User: The target is a DUF2344 domain-containing protein from Coriobacteriia.

Target sequence: MSGARPQPWGDAKPQDLSFIKELPRLRVEYAKGDRLAFLGHLEVLETINRCIRRAQLPFSIGNGFARRMRIQFSQALPVGASSVCEYFDLRLSEEVPVDEVLVSLRAATPLALAPSRATYVDGRAPALESWLTRSCWKVLVLDCAVGASELSGRIGAVRDAGVMEYLRGDKKKSIDVSGALVSWECADVEDGVALALDTRSSNAGALRPQLLIDHALAGAAGEARGYDCLKVCRTSQAHEDANSGLLVNPL

Starting nanobody, numbered sequentially: EVQVVESGGGLVQPGGSLRLSCAASGFDIFFVIYSTGWYRQAPGNQHERVAIISSRGNAKYPDSVKGRFTISRDNAKNTGYLQMNSLKSEDTAVYYCATSLLAEYAPPFTYWGQGTQVTVSS

Computed backbone of the complex, before any changes:
């Protein structure tokens, strides 16, 4: 308790870094800005790969004939959403000071995908995609057909129904909303409703904010979807410790 | 850039009052869905939450300050306030503003200011 100053609550690192026996593993936080929100996940991966090469970082190459960069990414952001908190882990052949890496990457990366922070993590850290399971979102529902109090109640009804069905192509899909939607808040704003969502992903899938809102507003404006536009931004990703329920920051 | 910045600290005599402000920037129209809290830490002590106000306007206080401190917010100015009355020497501390998305008041969902010193001394 002699930390002297308030710290970010739950500022637990992904692991105890008492030793590193493998090639350096660098974790990088990057944004996905509004101007590139509709860029698909594969295009983002390809762009990041090219930026790393342009930055001339000493990345490690896999043993296969394709000579691929050893890189892994956090879970894909839904197309149309922005984020300030996407992640990739990159294996380097040698350790480079983080400040130098960030300068090189920022110079080589479009502003809308700009790296913000980086740190070295234990080389045996869990895979990012499966480890980051909690997300926080902010959503603006422009010209929402209902006010914040009614939207909140409608979201609650969707969650209370337990399972939400939707179509992917001609196939029916479902997601366990009771497990995937941890909490939410709504407030009226000048142009609609501002909304916060706290979501949990699993092997069964991840709850997409737009899908939730579309279901919550079903019937609110007759056959219309009940809003003009959604602005969706992922504001945080974290690991949820299975035993304690505490959230662990990826950086 | 999302930030919160405290102001209004200073030196005051016992029994006096101070009003702290927490100016939020970079939240755009979303400030209204965040909760606002005030924390303090004196040298050698653990931090203590002294007030929190939810996005819905519900305020909570620990017994140590209940009746003397009042938290409020002005959503039009993206600003939170802590009115501190009947100040005592034990209120001397660095005071920090925090804003959190949703009711869960744990990282990574919290933005912290750098703190403002409050000193209660004759």
């Amino acid at each position: 308790m002699s930390g002297a100053r308030p710290q970010p609550w739950g500022d637990a690192k992904p692991q105890d870094l008492s030793f590193i026996k493998e090639l350096p593993r660098l974790r990088v936080e990057y944004a996905k800005g509004d101007r590139l929100a509709f860029l698909g996940h594969l295009e983002v991966l390809e762009t990041i790969n090219r930026c790393i090469r342009r930055a001339q970082l000493p990345f490690s190459i896999g043993n296969g004939f394709a000579r691929r960069m050893r890189i892994q990414f956090s879970q894909a952001l839904p197309v149309g959403a922005s984020s300030v908190c996407e992640y990739f882990d990159l294996r380097l052949s040698e350790e480079v000071p983080v400040d130098e890496v960030l300068v090189s990457l920022r110079a080589a990366t479009p502003l809308a995908l700009a790296p913000s922070r980086a740190t070295y993590v234990d080389g045996r850290a869990p895979a990012l995609e499966s480890w980051l399971t909690r997300s926080c979102w902010k959503v603006l529902v422009l010209d929402c057909a209902v006010g914040a109090s009614e939207l909140s109640g409608r979201i609650g009804a969707v969650r209370d129904a337990g399972v939400m069905e939707y179509l992917r192509g001609d196939k029916k899909k479902s997601i366990d909303v009771s497990g995937a939607l941890v909490s939410w808040e709504c407030a009226d704003v000048e142009d609609g409703v501002a909304l916060a969502l706290d979501t949990r992903s699993s092997n069964a899938g991840a709850l997409r904010p737009q899908l939730l809102i579309d279901h919550a507003l079903a019937g609110a404006a007759g056959e219309a979807r009940g809003y003009d536009c959604l602005k969706v931004c992922r504001t945080s990703q974290a690991h949820e410790d299975a035993n304690s329920g505490l959230l662990v920051n990826p950086l | 850039e999302v930030q919160v910045v405290e102001s209004g600290g200073g030196l005051v005599q016992p029994g006096g009052s101070l009003r702290l402000s927490c100016a939020a920037s970079g939240f755009d129209i979303f400030f209204v869905i965040y909760s606002t809290g005030w924390y303090r830490q004196a040298p050698g002590n653990q931090h203590e939450r002294v007030a929190i106000i939810s996005s819905r306007g519900n305020a909570k206080y620990p017994d140590s300050v209940k009746g003397r401190f009042t938290i409020s917010r002005d959503n039009a100015k993206n600003t939170g306030y802590l009115q501190m009355n009947s100040l005592k020497s034990e209120d001397t501390a660095v005071y920090y503003c925090a804003t959190s998305l949703l009711a869960e008041y744990a990282p990574p969902f919290t933005y912290w200011g750098q703190g403002t010193q409050v000193t209660v001394s004759s």

Reply: The structures here are computed, so every effect on binding is a prediction rather than a measurement.

User: What does F30L/L101I do to the binder?

Reply: F30 in CDR1 rests against target K138, V139, L140 and A194, while L101 in CDR3 meets target C136 and A196. The pair is predicted to be severely damaging. No reliable pose emerges. The aromatic ring or the leucine's shape may matter, but their effects cannot be separated.

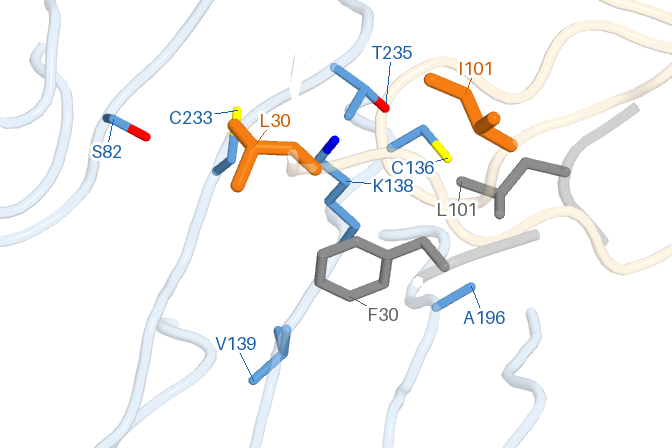
F30L/L101I is overlaid on the parent pose near target C136, K138, V139 and A196, with old side chains gray, new ones orange and target residues blue. Dashes in these pictures mark polar contacts in a single prediction; the text follows the consensus of the predictions, so the two can differ.

User: What about E104R?

Reply: E104 in CDR3 forms a salt bridge with target R134, though it also lies near the like-charged D198. Reversing its charge is predicted to be damaging. The mutant cannot be placed with confidence, possibly because attraction to R134 becomes repulsion.

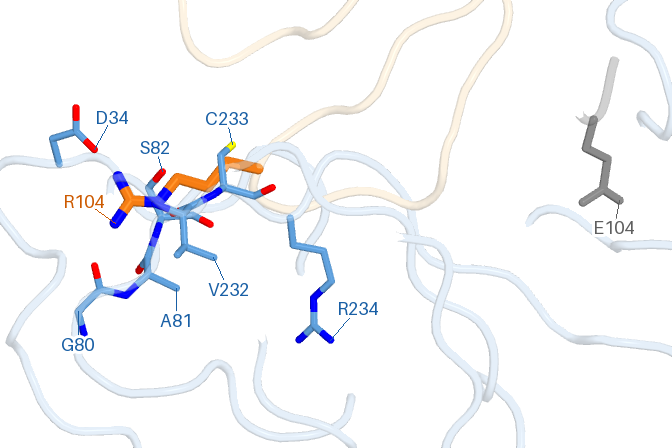
E104R is overlaid on the parent pose near target D34, S82 and R234.

User: How does L102A fare?

Reply: L102 in CDR3 lies against target W184, E185, A196 and D198. Alanine is predicted to be highly damaging and yields no dependable pose. A methyl group probably covers too little of this strand surface.

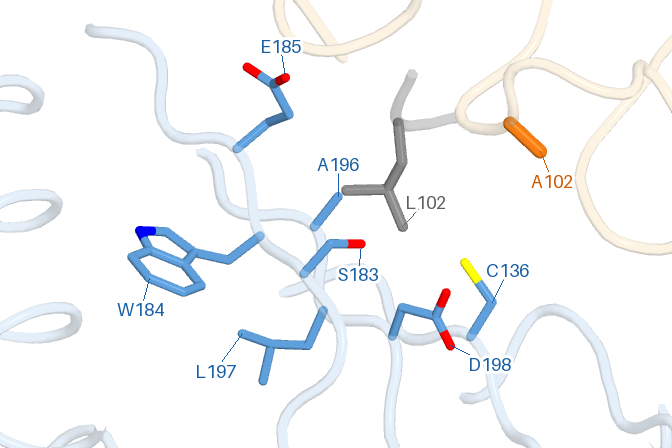
L102A is overlaid on the parent pose beside target W184, E185, A196 and D198.

User: And I29P?

Reply: I29 in CDR1 touches target L140 and V189. Proline is predicted to be advantageous, so this mutant becomes the parent sequence. P29 keeps both contacts, and binder S55 now nestles against target E185. The compact ring may steady the loop while still suiting these nonpolar neighbors.

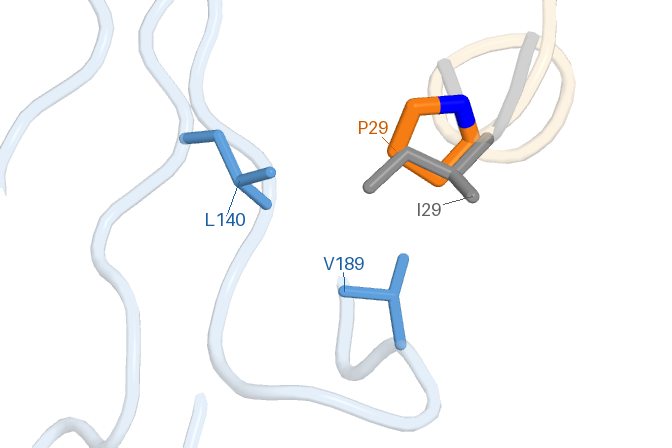
I29P is shown with target L140 and V189.

User: What happens with P108A on that parent?

Reply: P108 in CDR3 contacts target L247 and N249. The mutation is predicted to be tolerated, with essentially no change, and is not carried forward. A108 retains only L247, suggesting that the N249 contact adds little.

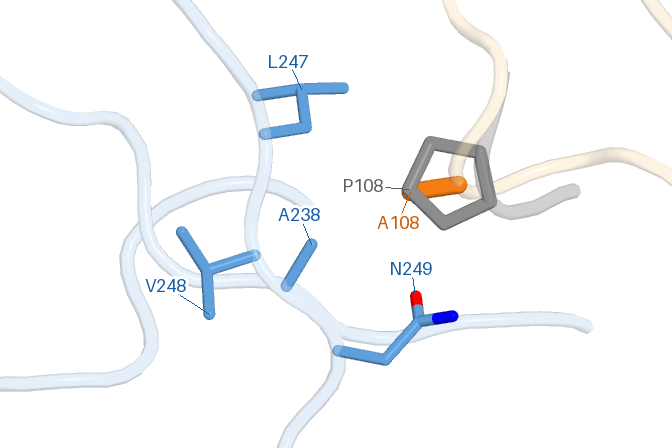
P108A is shown near target A238, L247 and N249.

User: What does L102F do?

Reply: In the parent sequence, L102 meets target W184, E185, A196, L197 and D198. Phenylalanine is predicted to be advantageous and is kept alongside P29. It preserves those contacts and adds target C136 and S183, although binder S55 eases away from E185. The broad ring likely covers more surface, consistent with the alanine result.

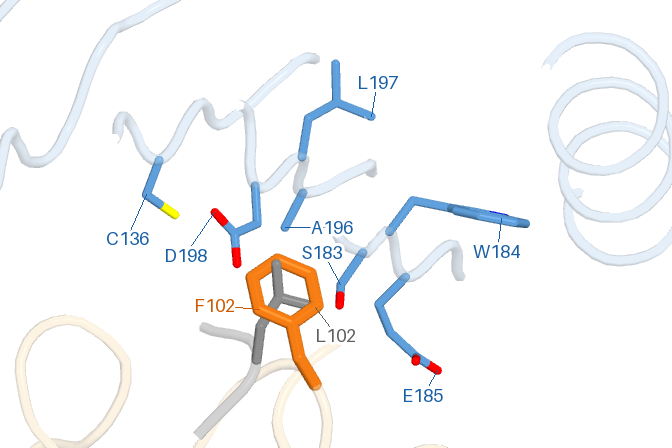
L102F is shown among target C136, S183, W184, A196 and D198.

User: How does P108A behave with F102 present?

Reply: Here P108 touches target S236 and L247. Alanine is again predicted to be neutral, and the parent sequence keeps proline. A108 holds on to L247, while binder Y105 gains contacts with target V182 and S183 and a hydrogen bond to D198. These bring no net gain, and the proline ring appears dispensable.

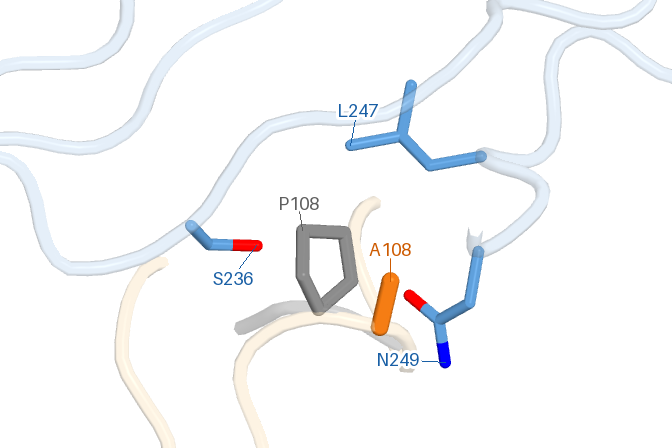
P108A is shown with target S236, L247 and N249.

User: What about V32N?

Reply: V32 in CDR1 sits against target A187. This mutation is predicted to be strongly damaging, leaving no trustworthy pose. A polar amide probably pays to shed its water beside an alanine side chain that offers no hydrogen bond in return.

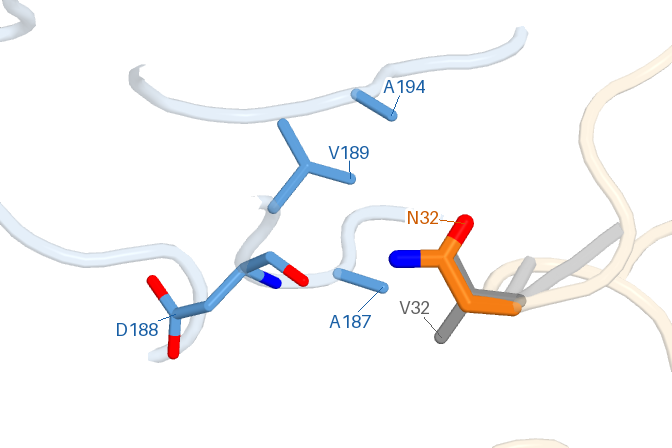
V32N is overlaid on the parent pose near target A187, V189 and A194.

User: And P29W?

Reply: P29 rests on target L140 in the current parent. Tryptophan is predicted to be very damaging. It reaches target V139, L140 and A194, and binder L101 picks up target T235, but binder I33 loses target A187. Its bulk, or the loss of proline's rigidity, may disturb how CDR1 sits despite the added contacts.

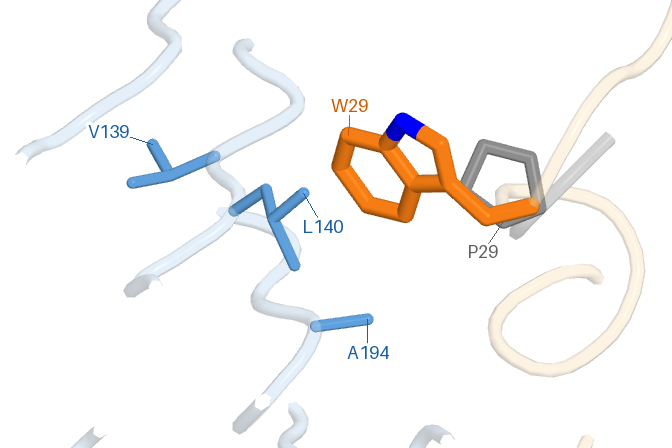
P29W is shown with target V139, L140 and A194.

User: What comes of I33K/P108L?

Reply: I33 in CDR1 contacts target A187, A194 and A196, and binder P108 meets target S236 and L247. Together the mutations are predicted to be severely damaging, and the binder's placement becomes uncertain. Burying lysine's charge among alanines is a plausible cause, but P108L could also contribute.

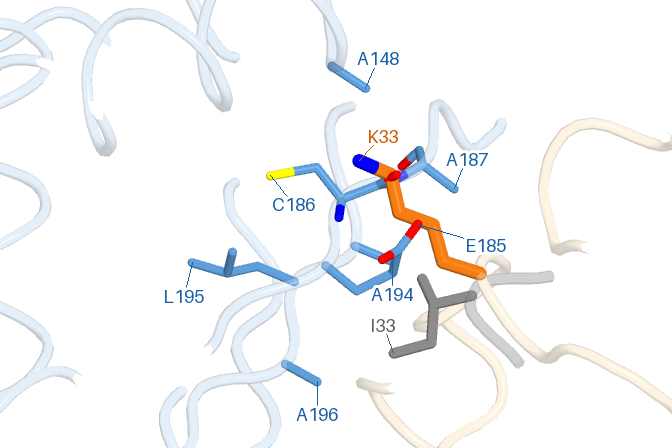
I33K is overlaid on the parent pose near target A187, A194 and A196.

User: How about F102S?

Reply: F102 spans target C136, S183 to E185, and A196 to D198. Serine is predicted to be highly damaging. It makes no lasting contact, the binder shifts, and binder A106 comes against target L247. As with alanine, the likely problem is the loss of a large hydrophobic anchor.

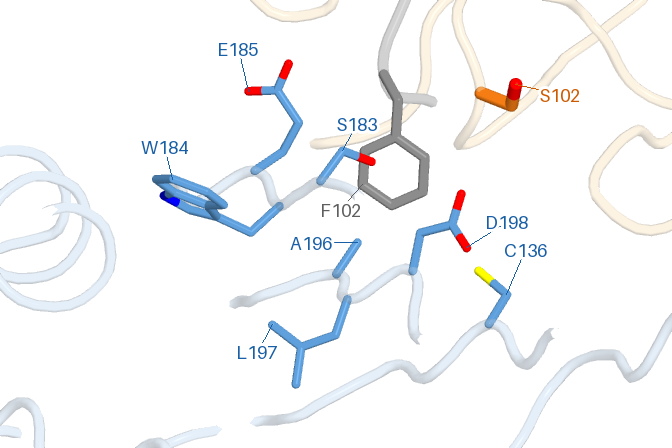
F102S is shown with target C136, W184, A196 and D198.

User: What does P29L/F109L do?

Reply: P29 touches target L140, while F109 in CDR3 lies against target C136, D198 and L247. The combination is predicted to be strongly damaging. In a shifted pose, L29 only grazes target L140, V189 and A194, L109 keeps just C136, and binder P108 loses L247. A looser CDR1 could be responsible, although neither mutation is tested alone.

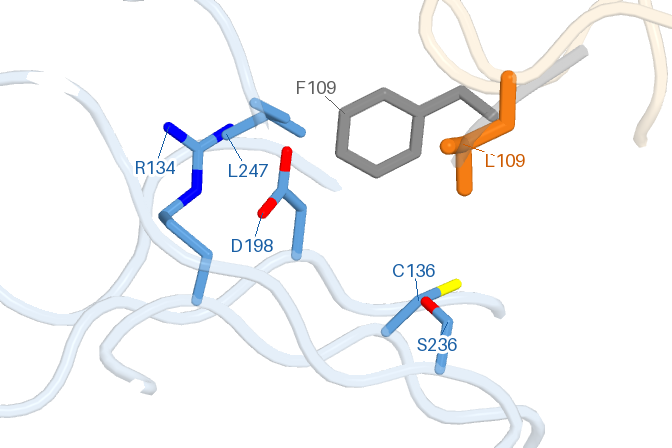
F109L is shown near target C136, D198 and L247.

User: And S55P/F109D?

Reply: S55 in CDR2 only brushes target E185, and F109 contacts target C136, D198 and L247. This pair is predicted to be advantageous, and both mutations enter the parent sequence. P55 settles against E185, binder D109 and L101 meet target T235, and binder Y105 hydrogen-bonds to D198. Meanwhile, binder I33, F102 and P108 lose target A187, E185 and L247, respectively. Proline may stiffen CDR2, or aspartate may let CDR3 resettle, but neither can be credited alone.

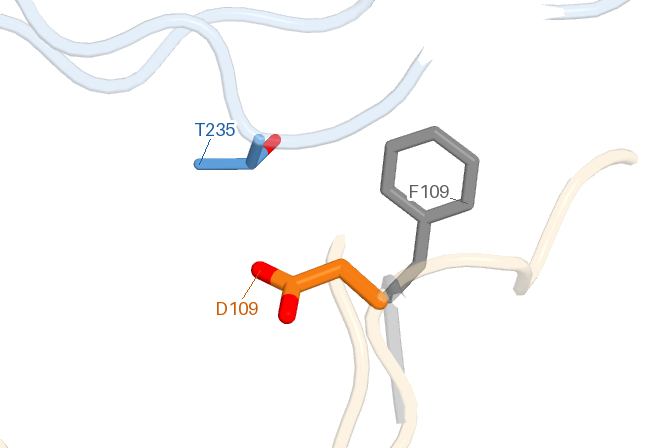
F109D is shown beside target T235, with the previous binder overlaid on the new pose.

User: What about V32N/I33F?

Reply: V32 touches target A187, and I33 lies along target A194, L195 and A196. The mutant's changes are predicted to be severely damaging, with no convincing pose. V32N alone is already very unfavorable in an earlier parent, so this says little about phenylalanine at position 33.

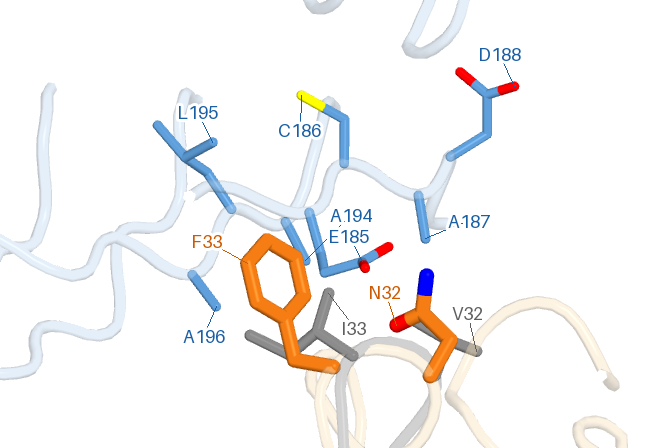
V32N/I33F is overlaid on the parent pose near target A187, A194, L195 and A196.

User: Which sequence ranks highest overall?

Reply: The I29P/S55P/L102F/F109D mutant does. It is predicted to be far better than the start, with a confidently modeled interface.

Its sequence is: EVQVVESGGGLVQPGGSLRLSCAASGFDPFFVIYSTGWYRQAPGNQHERVAIISPRGNAKYPDSVKGRFTISRDNAKNTGYLQMNSLKSEDTAVYYCATSLFAEYAPPDTYWGQGTQVTVSS

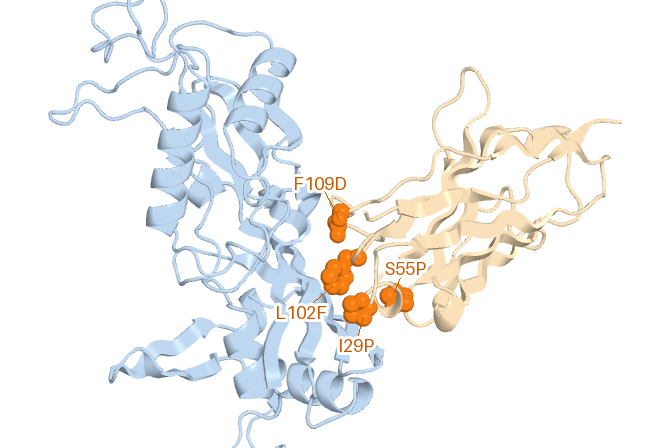
The whole complex is shown with the target pale blue, the binder pale orange and the side chains that differ from the start as orange spheres.

User: What does this target want from a binder?

Reply: The predictions favor hydrophobic coverage of its strands. Binder position 102 is the clearest case, preferring phenylalanine to leucine against target C136, W184 and A196. In CDR1, they favor compact proline at 29 against target L140 and V189, and nonpolar valine at 32 against target A187. Binder F30, I33 and L101 extend this coverage, although none is mutated alone.

Around that core, the best model has binder R56 in a salt bridge with target E185 and binder Y105 hydrogen-bonded to target D198. Binder P55 and D109 are favored as a pair, while position 108 accepts proline or alanine.

The predictions argue against small side chains at binder position 102, tryptophan at 29, asparagine at 32 and arginine at 104. F30L/L101I, I33K/P108L and P29L/F109L are also best avoided as combinations.